Researcher: The target is a Roadblock/LC7 domain-containing protein from Actinomycetota, and the starting design is a 65-residue minibinder.

Target: MMPNEALADLLDLSAQVRDVAILGESGFVLASSGTVEQGERLARVAAGLLDAAGDVRPAGEVSRIEVRYDGATVFLVRERGRVAIATANPDSVAGLMIYDLRTMLSQIDATPSARPSRKKGQDASDA

Starting binder: MITLKASKKDKFKEVLEFILKQSGDSAVPISISGNFFEEEYDFRIEFDNGRIAYVSIYPEYRKRR

This is the structural model for those sequences.
């Protein structure tokens, strides 16, 4: 499934999410729920959170970060080299948000993986 | 050349300042406190307008026996 399709499914499923972006390994935006500028702001938030967390978490990789204040909650989830970053209402249910975000990221890998990466170099029937 | 290392806390202050700014709040972080010991990374950031934000950081997965 393409990142923008997985993101659309999340928005349809979750009533708590305000804005969301999917980031690749280098932190670039693969998909976002709003304007390009909103997605880039979320990407900057994610990069900042991960960079700051890396300084305080010397071992292992950070799997998620939660930020809460009276205006909103921000969730960051990392899965297999991808990052989801989302804003939600302050009273959002963290466990559900984390589950929904992880489910979204897993769907990007769920499309025909049965087609095993195995691009027989022979796909060359296109010769 | 002197190597000056930004405090780990300064990076959190910066990103939290940016987050609040997205909702129209230009508050400046004035302090950060929390447990910086292993395995529990919870921080509380106070801002100059009285707002408080909480940050929680979780490892990839916690393996405990």
């Amino acid at each position: 499934m393409m990142p923008n399709e997985a993101l659309a499914d999340l928005l349809d499923l979750s009533a708590q999410v305000r804005d969301v972006a999917i980031l690749g390994e280098s932190g670039f935006v693969l998909a976002s729920s709003g304007t390009v500028e909103q997605g880039e702001r979320l990407a900057r938030v994610a990069a900042g959170l991960l960079d700051a967390a890396g300084d305080v978490r010397p071992a292992g990789e950070v799997s998620r970060i939660e930020v809460r204040y009276d205006g909103a909650t921000v969730f960051l989830v990392r899965e297999r080299g991808r990052v989801a970053i989302a804003t939600a209402n302050p009273d959002s249910v963290a466990g559900l948000m984390i589950y929904d975000l992880r489910t979204m990221l897993s769907q990007i890998d769920a499309t025909p993986s049965a087609r095993p990466s195995r691009k027989k170099g022979q796909d060359a029937s296109d010769a | 050349m002197i190597t000056l290392k930004a405090s780990k806390k300064d990076k959190f202050k910066e990103v939290l300042e940016f987050i609040l700014k997205q909702s129209g709040d230009s508050a400046v972080p004035i302090s950060i406190s929390g447990n910086f010991f292993e395995e529990e990374y919870d921080f509380r950031i106070e801002f100059d307008n009285g707002r408080i934000a909480y940050v929680s950081i979780y490892p990839e997965y916690r393996k405990r026996r």

How does it sit?

Modeller: The binder's first helix lies along the target helix carrying Val45, Ala52 and Val56. Its third strand pairs, backbone to backbone, with the target's strand from Glu61 to Arg68. All structures and outcomes here are computed predictions, not measurements.

Researcher: What does p.Tyr54Ile + p.Glu60Gln do?

Modeller: Predicted affinity falls sharply. Both positions lie in the pairing strand, where Tyr54 bonds to the backbone of target Arg68, and Glu60 to that of Glu61. Glutamine would remove a like-charge pairing, but the variant has no reliable placement, so the cause is unclear.

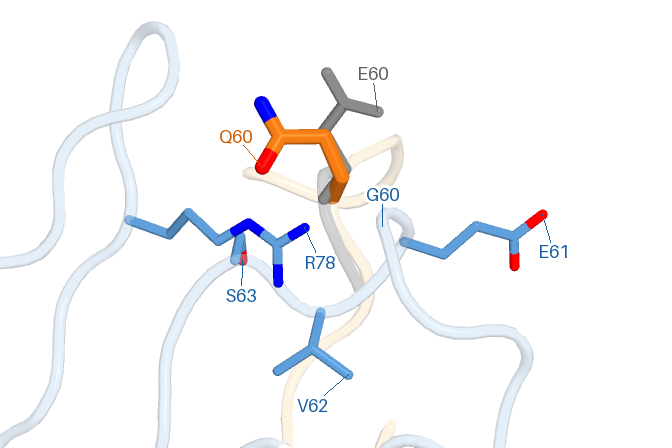
Position 60 in p.Glu60Gln near target Glu61 and Ser63, with the old side chain gray, the new orange and target residues blue. In every panel, a dashed line is a polar contact in that particular model; the discussion ignores those that don't recur across predictions.

Researcher: And p.Ala53Gln + p.Tyr58Trp?

Modeller: This is expected to hurt badly. In the same strand, Ala53 only grazes target Arg68 and Tyr69, while Tyr58 lies against Arg64 and Glu66. Both replacements are bulkier, but with the binding mode uncertain, crowding is only a guess.

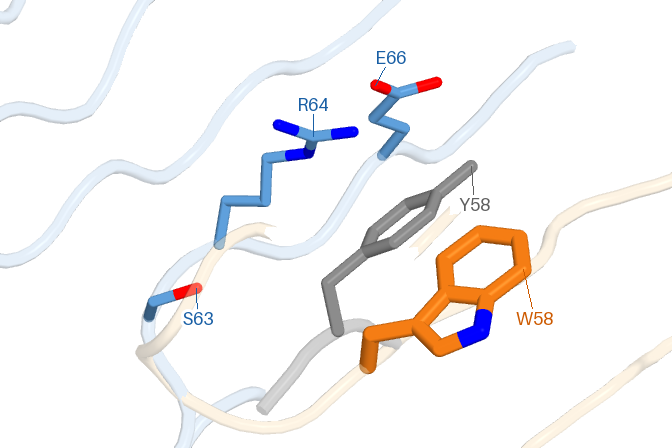
p.Tyr58Trp, overlaid on the earlier pose, with target Ser63, Arg64 and Glu66.

Researcher: What about p.Tyr41Phe + p.Tyr58Glu?

Modeller: It is predicted to weaken binding greatly, leaving no trustworthy pose. Tyr41, in the second strand, loses the hydroxyl that bonds to target Val56's backbone. Glu58 would replace a ring with an acid beside target Glu66, plausibly causing repulsion.

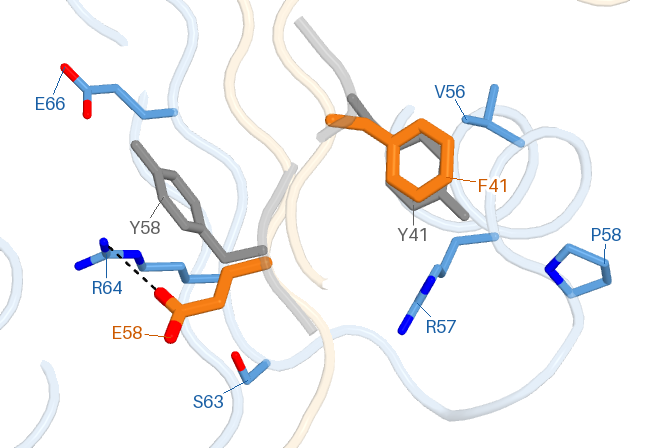
p.Tyr41Phe + p.Tyr58Glu with target Val56, Arg57, Arg64 and Glu66.

Researcher: How does p.Lys8Leu + p.Phe18Tyr fare?

Modeller: Predicted affinity rises. In the binder's helix, Leu8 gives up lysine's hydrogen bond to target Asp55 and rests on nonpolar Ala52 and Val56. Tyr18 keeps phenylalanine's contacts with target Arg41 and Val45, trades Arg44 for Leu42 and Val74, and hydrogen-bonds to Gln38 and Thr87. Either mutation could be responsible, and both enter the reference, the best design so far.

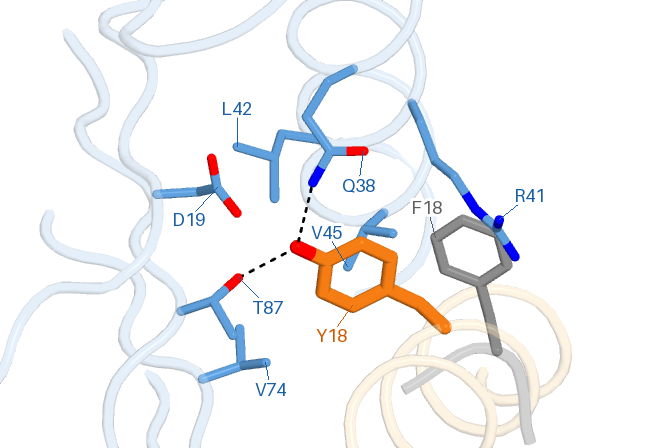
p.Phe18Tyr, with the old binder overlaid on the new pose, among target Gln38, Leu42, Val74 and Thr87.

Researcher: What happens with p.Lys11Ala + p.Tyr41Phe + p.Arg51Lys + p.Pro59Lys?

Modeller: Together they are expected to help, and all are carried forward. In the pairing strand, Lys59 reaches the backbone of target Ala53, Arg57 and Ala59, donating hydrogen bonds as proline cannot. Lys51 preserves the salt bridge to target Asp70. Ala11, in the helix, surrenders salt bridges to target Asp51 and Asp55 and sits against Gly48 and Ala52. Phe41 still covers target Val56 and Arg57, which suggests that Glu58 was the earlier liability.

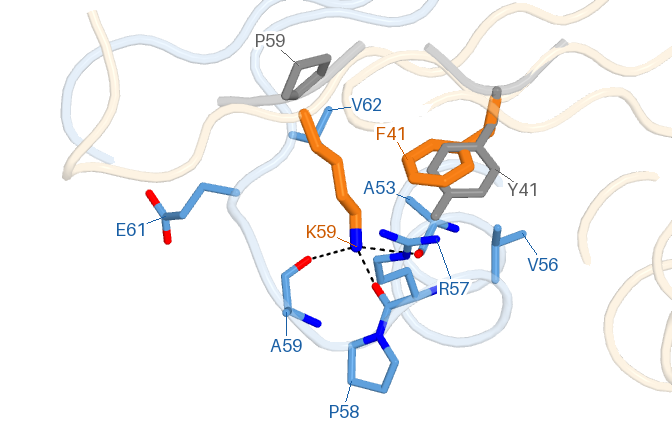
p.Pro59Lys and p.Tyr41Phe with target Ala53, Val56, Arg57 and Ala59.

Researcher: And p.Ser7Lys + p.Val55Ile?

Modeller: The pair is predicted to strengthen binding and joins the reference. Helix residue Lys7 leans on target Asp55, replacing serine's hydrogen bond. Strand residue Ile55 meets target Val67 as valine did, its extra carbon perhaps filling the space better. Binder Leu4 also gains contact with Asp55, and Glu14 with Arg44.

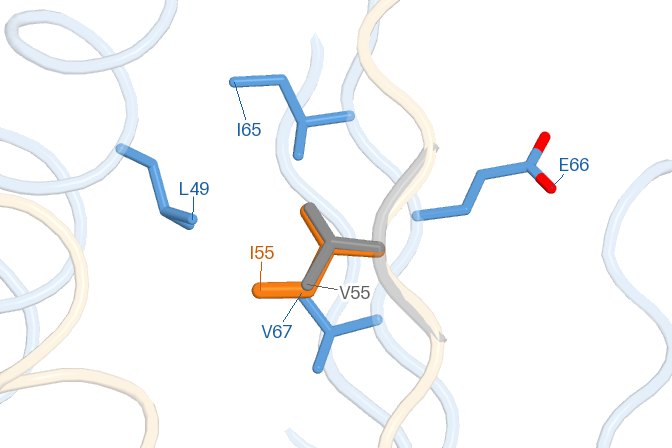
p.Val55Ile with target Leu49, Ile65 and Val67.

Researcher: What of p.Ala11Ser + p.Val15Arg + p.Tyr18Leu + p.Lys59Gln?

Modeller: Predicted affinity drops steeply. Arg15 forms a salt bridge with target Asp51 but abandons valine's nonpolar partners, Val45, Leu49 and Val67. Leu18 loses tyrosine's hydrogen bonds and most of its packing. Ser11 bonds to target Asp55, while Gln59 lets go of Ala59. The new polar contacts probably cannot repay the helix's lost packing.

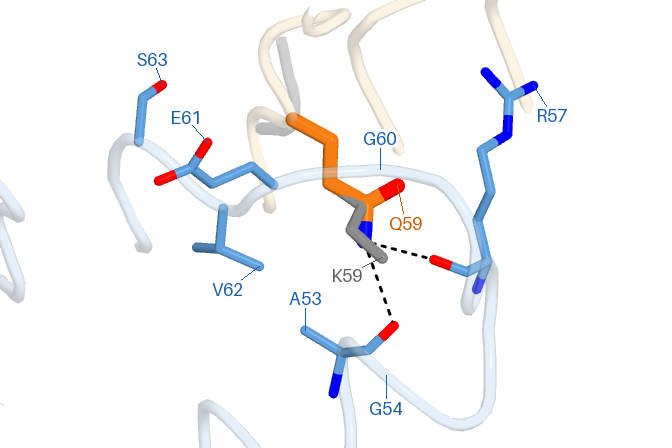
p.Lys59Gln with target Ala53, Arg57 and Glu61.

Researcher: How about p.Ala11Ile + p.Glu38Gln + p.Phe41Arg + p.Lys59Arg?

Modeller: That is expected to hurt considerably. Loop residue 38 exchanges its salt bridge with target Arg57 for a backbone hydrogen bond, and Arg41 has no lasting contact where phenylalanine covered Val56 and Arg57. Arg59 keeps its backbone bonds but brings positive charge near Arg57. Ile11 touches target Ala52 and Asp55. Poorer complementarity around Arg57 is a likely explanation.

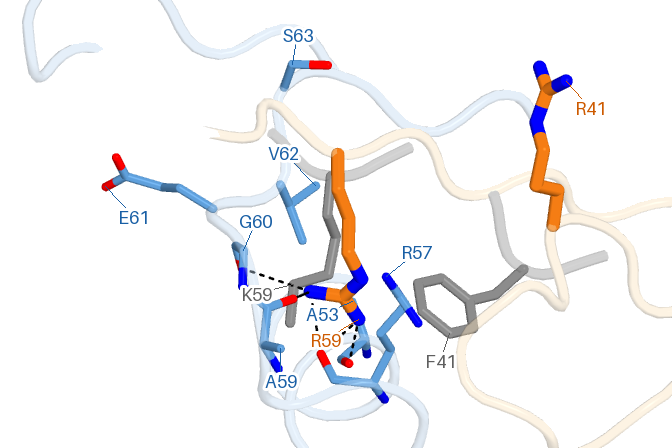
p.Lys59Arg and p.Phe41Arg with target Arg57, Ala59 and Gly60.

Researcher: And p.Phe36Tyr + p.Tyr58Phe?

Modeller: Binding is predicted to weaken markedly. In the first strand, Tyr36 loses phenylalanine's contact with target Val56, perhaps because a hydroxyl suits that nonpolar spot poorly. Phe58 retains tyrosine's contacts, so suspicion leans toward position 36, without proof.

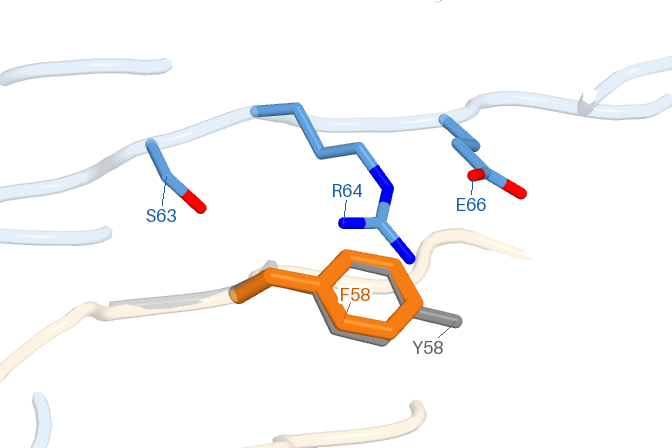
p.Tyr58Phe with target Ser63, Arg64 and Glu66.

Researcher: What does p.Glu17Asp + p.Ser23Met give?

Modeller: A large fall in predicted affinity. Helix position 17 hardly reaches target Arg41 with either acid. At the helix's end, Ser23 hydrogen-bonds to the backbone of target Gly71 and Ala72. Methionine stays against Tyr69 and Gly71 but has no hydroxyl and loses those bonds, the likelier cost.

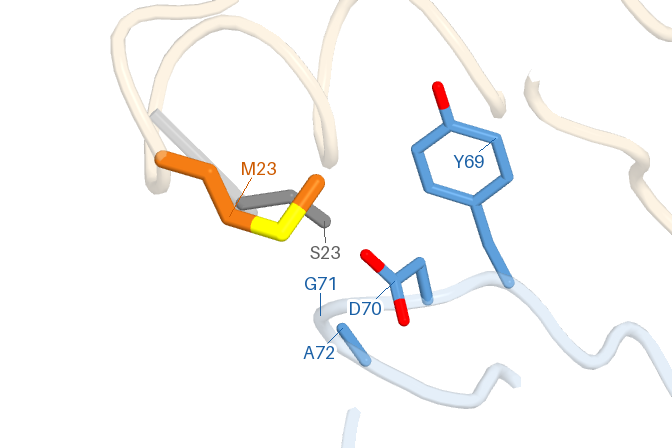
p.Ser23Met with target Tyr69, Gly71 and Ala72.

Researcher: And p.Phe41Tyr + p.Arg64His?

Modeller: It is expected to hurt substantially, for reasons the contacts leave unclear. Tyr41 covers target Val56 and Arg57 as phenylalanine does, without regaining its original hydrogen bond. Binder position 64, in the tail, makes no consistent contact either way. Elsewhere, Lys59 loses its bond to target Ala59.

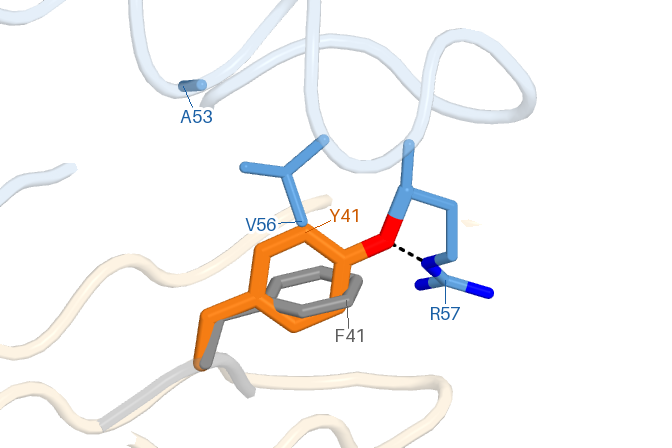
p.Phe41Tyr with target Ala53, Val56 and Arg57.

Researcher: What about p.Lys21Tyr + p.Ser23Tyr?

Modeller: Predicted affinity falls a long way. Tyr21, in the helix, replaces a like-charge approach to target Arg41 with packing. Tyr23 bonds to target Arg18 but leaves the Gly71 and Ala72 backbone. Binder Ala11 and Phe12 also lose Ala52, so the added bulk may unsettle the helix.

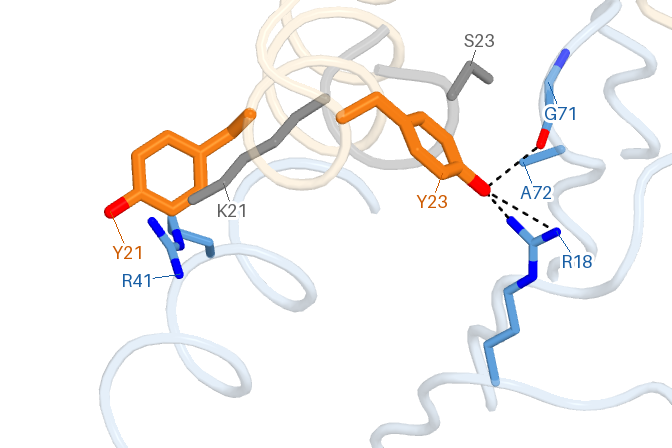
p.Lys21Tyr + p.Ser23Tyr, with the old binder overlaid on the new pose, near target Arg18, Arg41, Gly71 and Ala72.

Researcher: How does p.Glu14Asp + p.Tyr18Asn + p.Glu38Leu + p.Phe47Val do?

Modeller: It is predicted to weaken binding severely, with no dependable placement. The mutations shorten the helix acid that pairs with target Arg41 and Arg44, remove the ring at 18, neutralize Arg57's partner and shrink a second-strand residue lying against Tyr69. Any of these could matter.

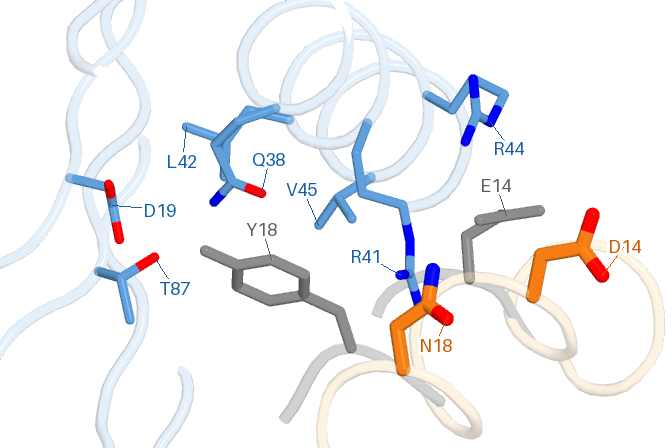
p.Tyr18Asn and p.Glu14Asp, overlaid on the earlier pose, with target Gln38, Arg41, Arg44 and Thr87.

Researcher: And p.Glu14Leu + p.Phe36Trp?

Modeller: Predicted affinity declines sharply. Leu14 still touches target Val45 but cannot form glutamate's salt bridges with Arg41 and Arg44. Trp36 leaves target Val56 and merely brushes Arg57, perhaps being too large for phenylalanine's place.

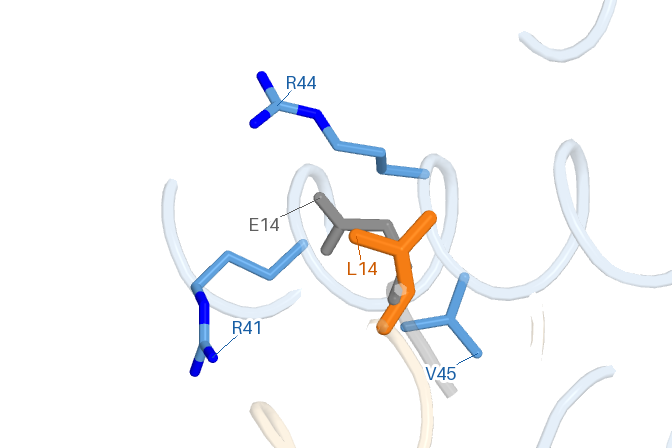
p.Glu14Leu with target Arg41, Arg44 and Val45.

Researcher: What happens with p.Lys7Met + p.Phe37Pro?

Modeller: They are expected to hurt greatly. Uncharged Met7 contacts target Val56 instead of Asp55, while binder Leu4, Leu8 and Ala11 each lose a contact. Loop position 37 scarcely meets target Arg57 before or after, though proline could distort the loop.

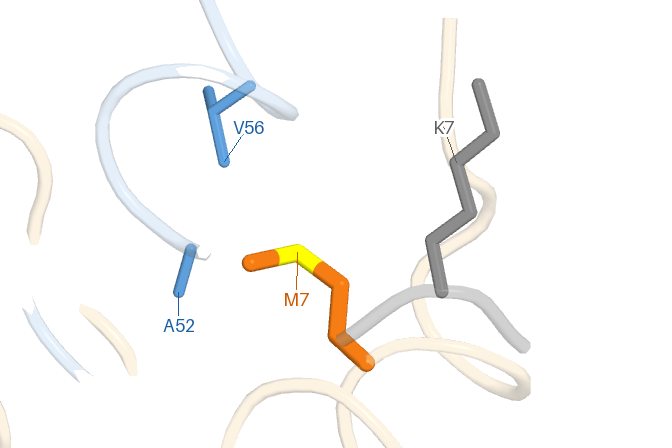
p.Lys7Met, with the old binder overlaid on the new pose, beside target Ala52 and Val56.

Researcher: And p.Ala11His + p.Ile19Ser?

Modeller: Binding is predicted to be much weaker. His11 touches target Gly48 instead of Asp51 and Ala52. Further along the helix, Ile19 packs against target Tyr69, Ala72, Thr73 and Val74, a patch that small, polar serine probably cannot fill. Binder Val15 and Tyr18 lose packing too.

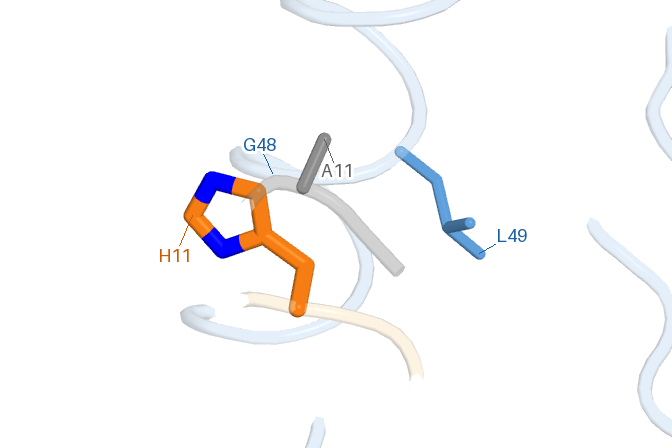
p.Ala11His, with the old binder overlaid on the new pose, beside target Gly48 and Leu49.

Researcher: Which design comes out best?

Modeller: The reference carrying p.Ser7Lys + p.Lys8Leu + p.Lys11Ala + p.Phe18Tyr + p.Tyr41Phe + p.Arg51Lys + p.Val55Ile + p.Pro59Lys. Its predicted affinity is far above the start's, and its interface is modelled with confidence.

Final binder: MITLKAKLKDAFKEVLEYILKQSGDSAVPISISGNFFEEEFDFRIEFDNGKIAYISIYKEYRKRR

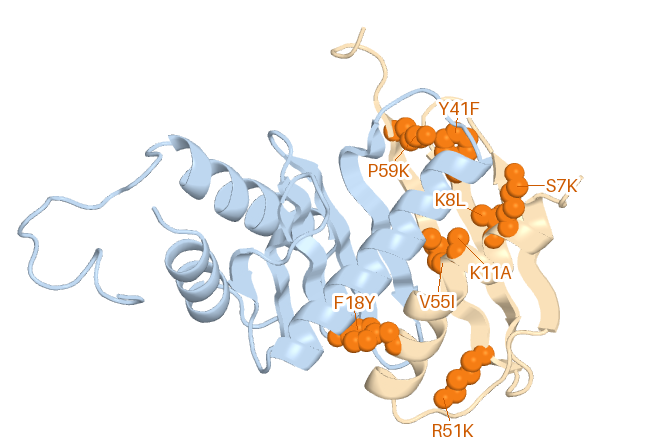
The whole final complex, with the target pale blue, the binder pale orange and side chains that differ from the start as orange spheres.

Researcher: So what does this target want from a binder?

Modeller: Mutations always come in groups here, so individual preferences are inferences. The predictions favor a helix with nonpolar Leu8, Phe12, Val15 and Ile19, covering the target from Val56 and Ala52 across to Val74, with alanine at 11. Its polar groups have specific partners on the target: Lys7 beside Asp55, Glu14 with Arg41 and Arg44, Tyr18 with Gln38 and Thr87, and little Ser23 with the Gly71 and Ala72 backbone.

They also favor a paired strand with Ile55 on target Val67, Tyr58 over Arg64 and Glu66, and Lys59 donating to the backbone around Arg57. Phenylalanines at 36 and 41 cover target Val56, while Glu38 and Lys51 complement Arg57 and Asp70.

The predictions argue against trading nonpolar packing at 15, 19 or 41 for polar groups, removing the ring at 18, enlarging 23 or 36, neutralizing 14 or 38, and placing an acid at 58.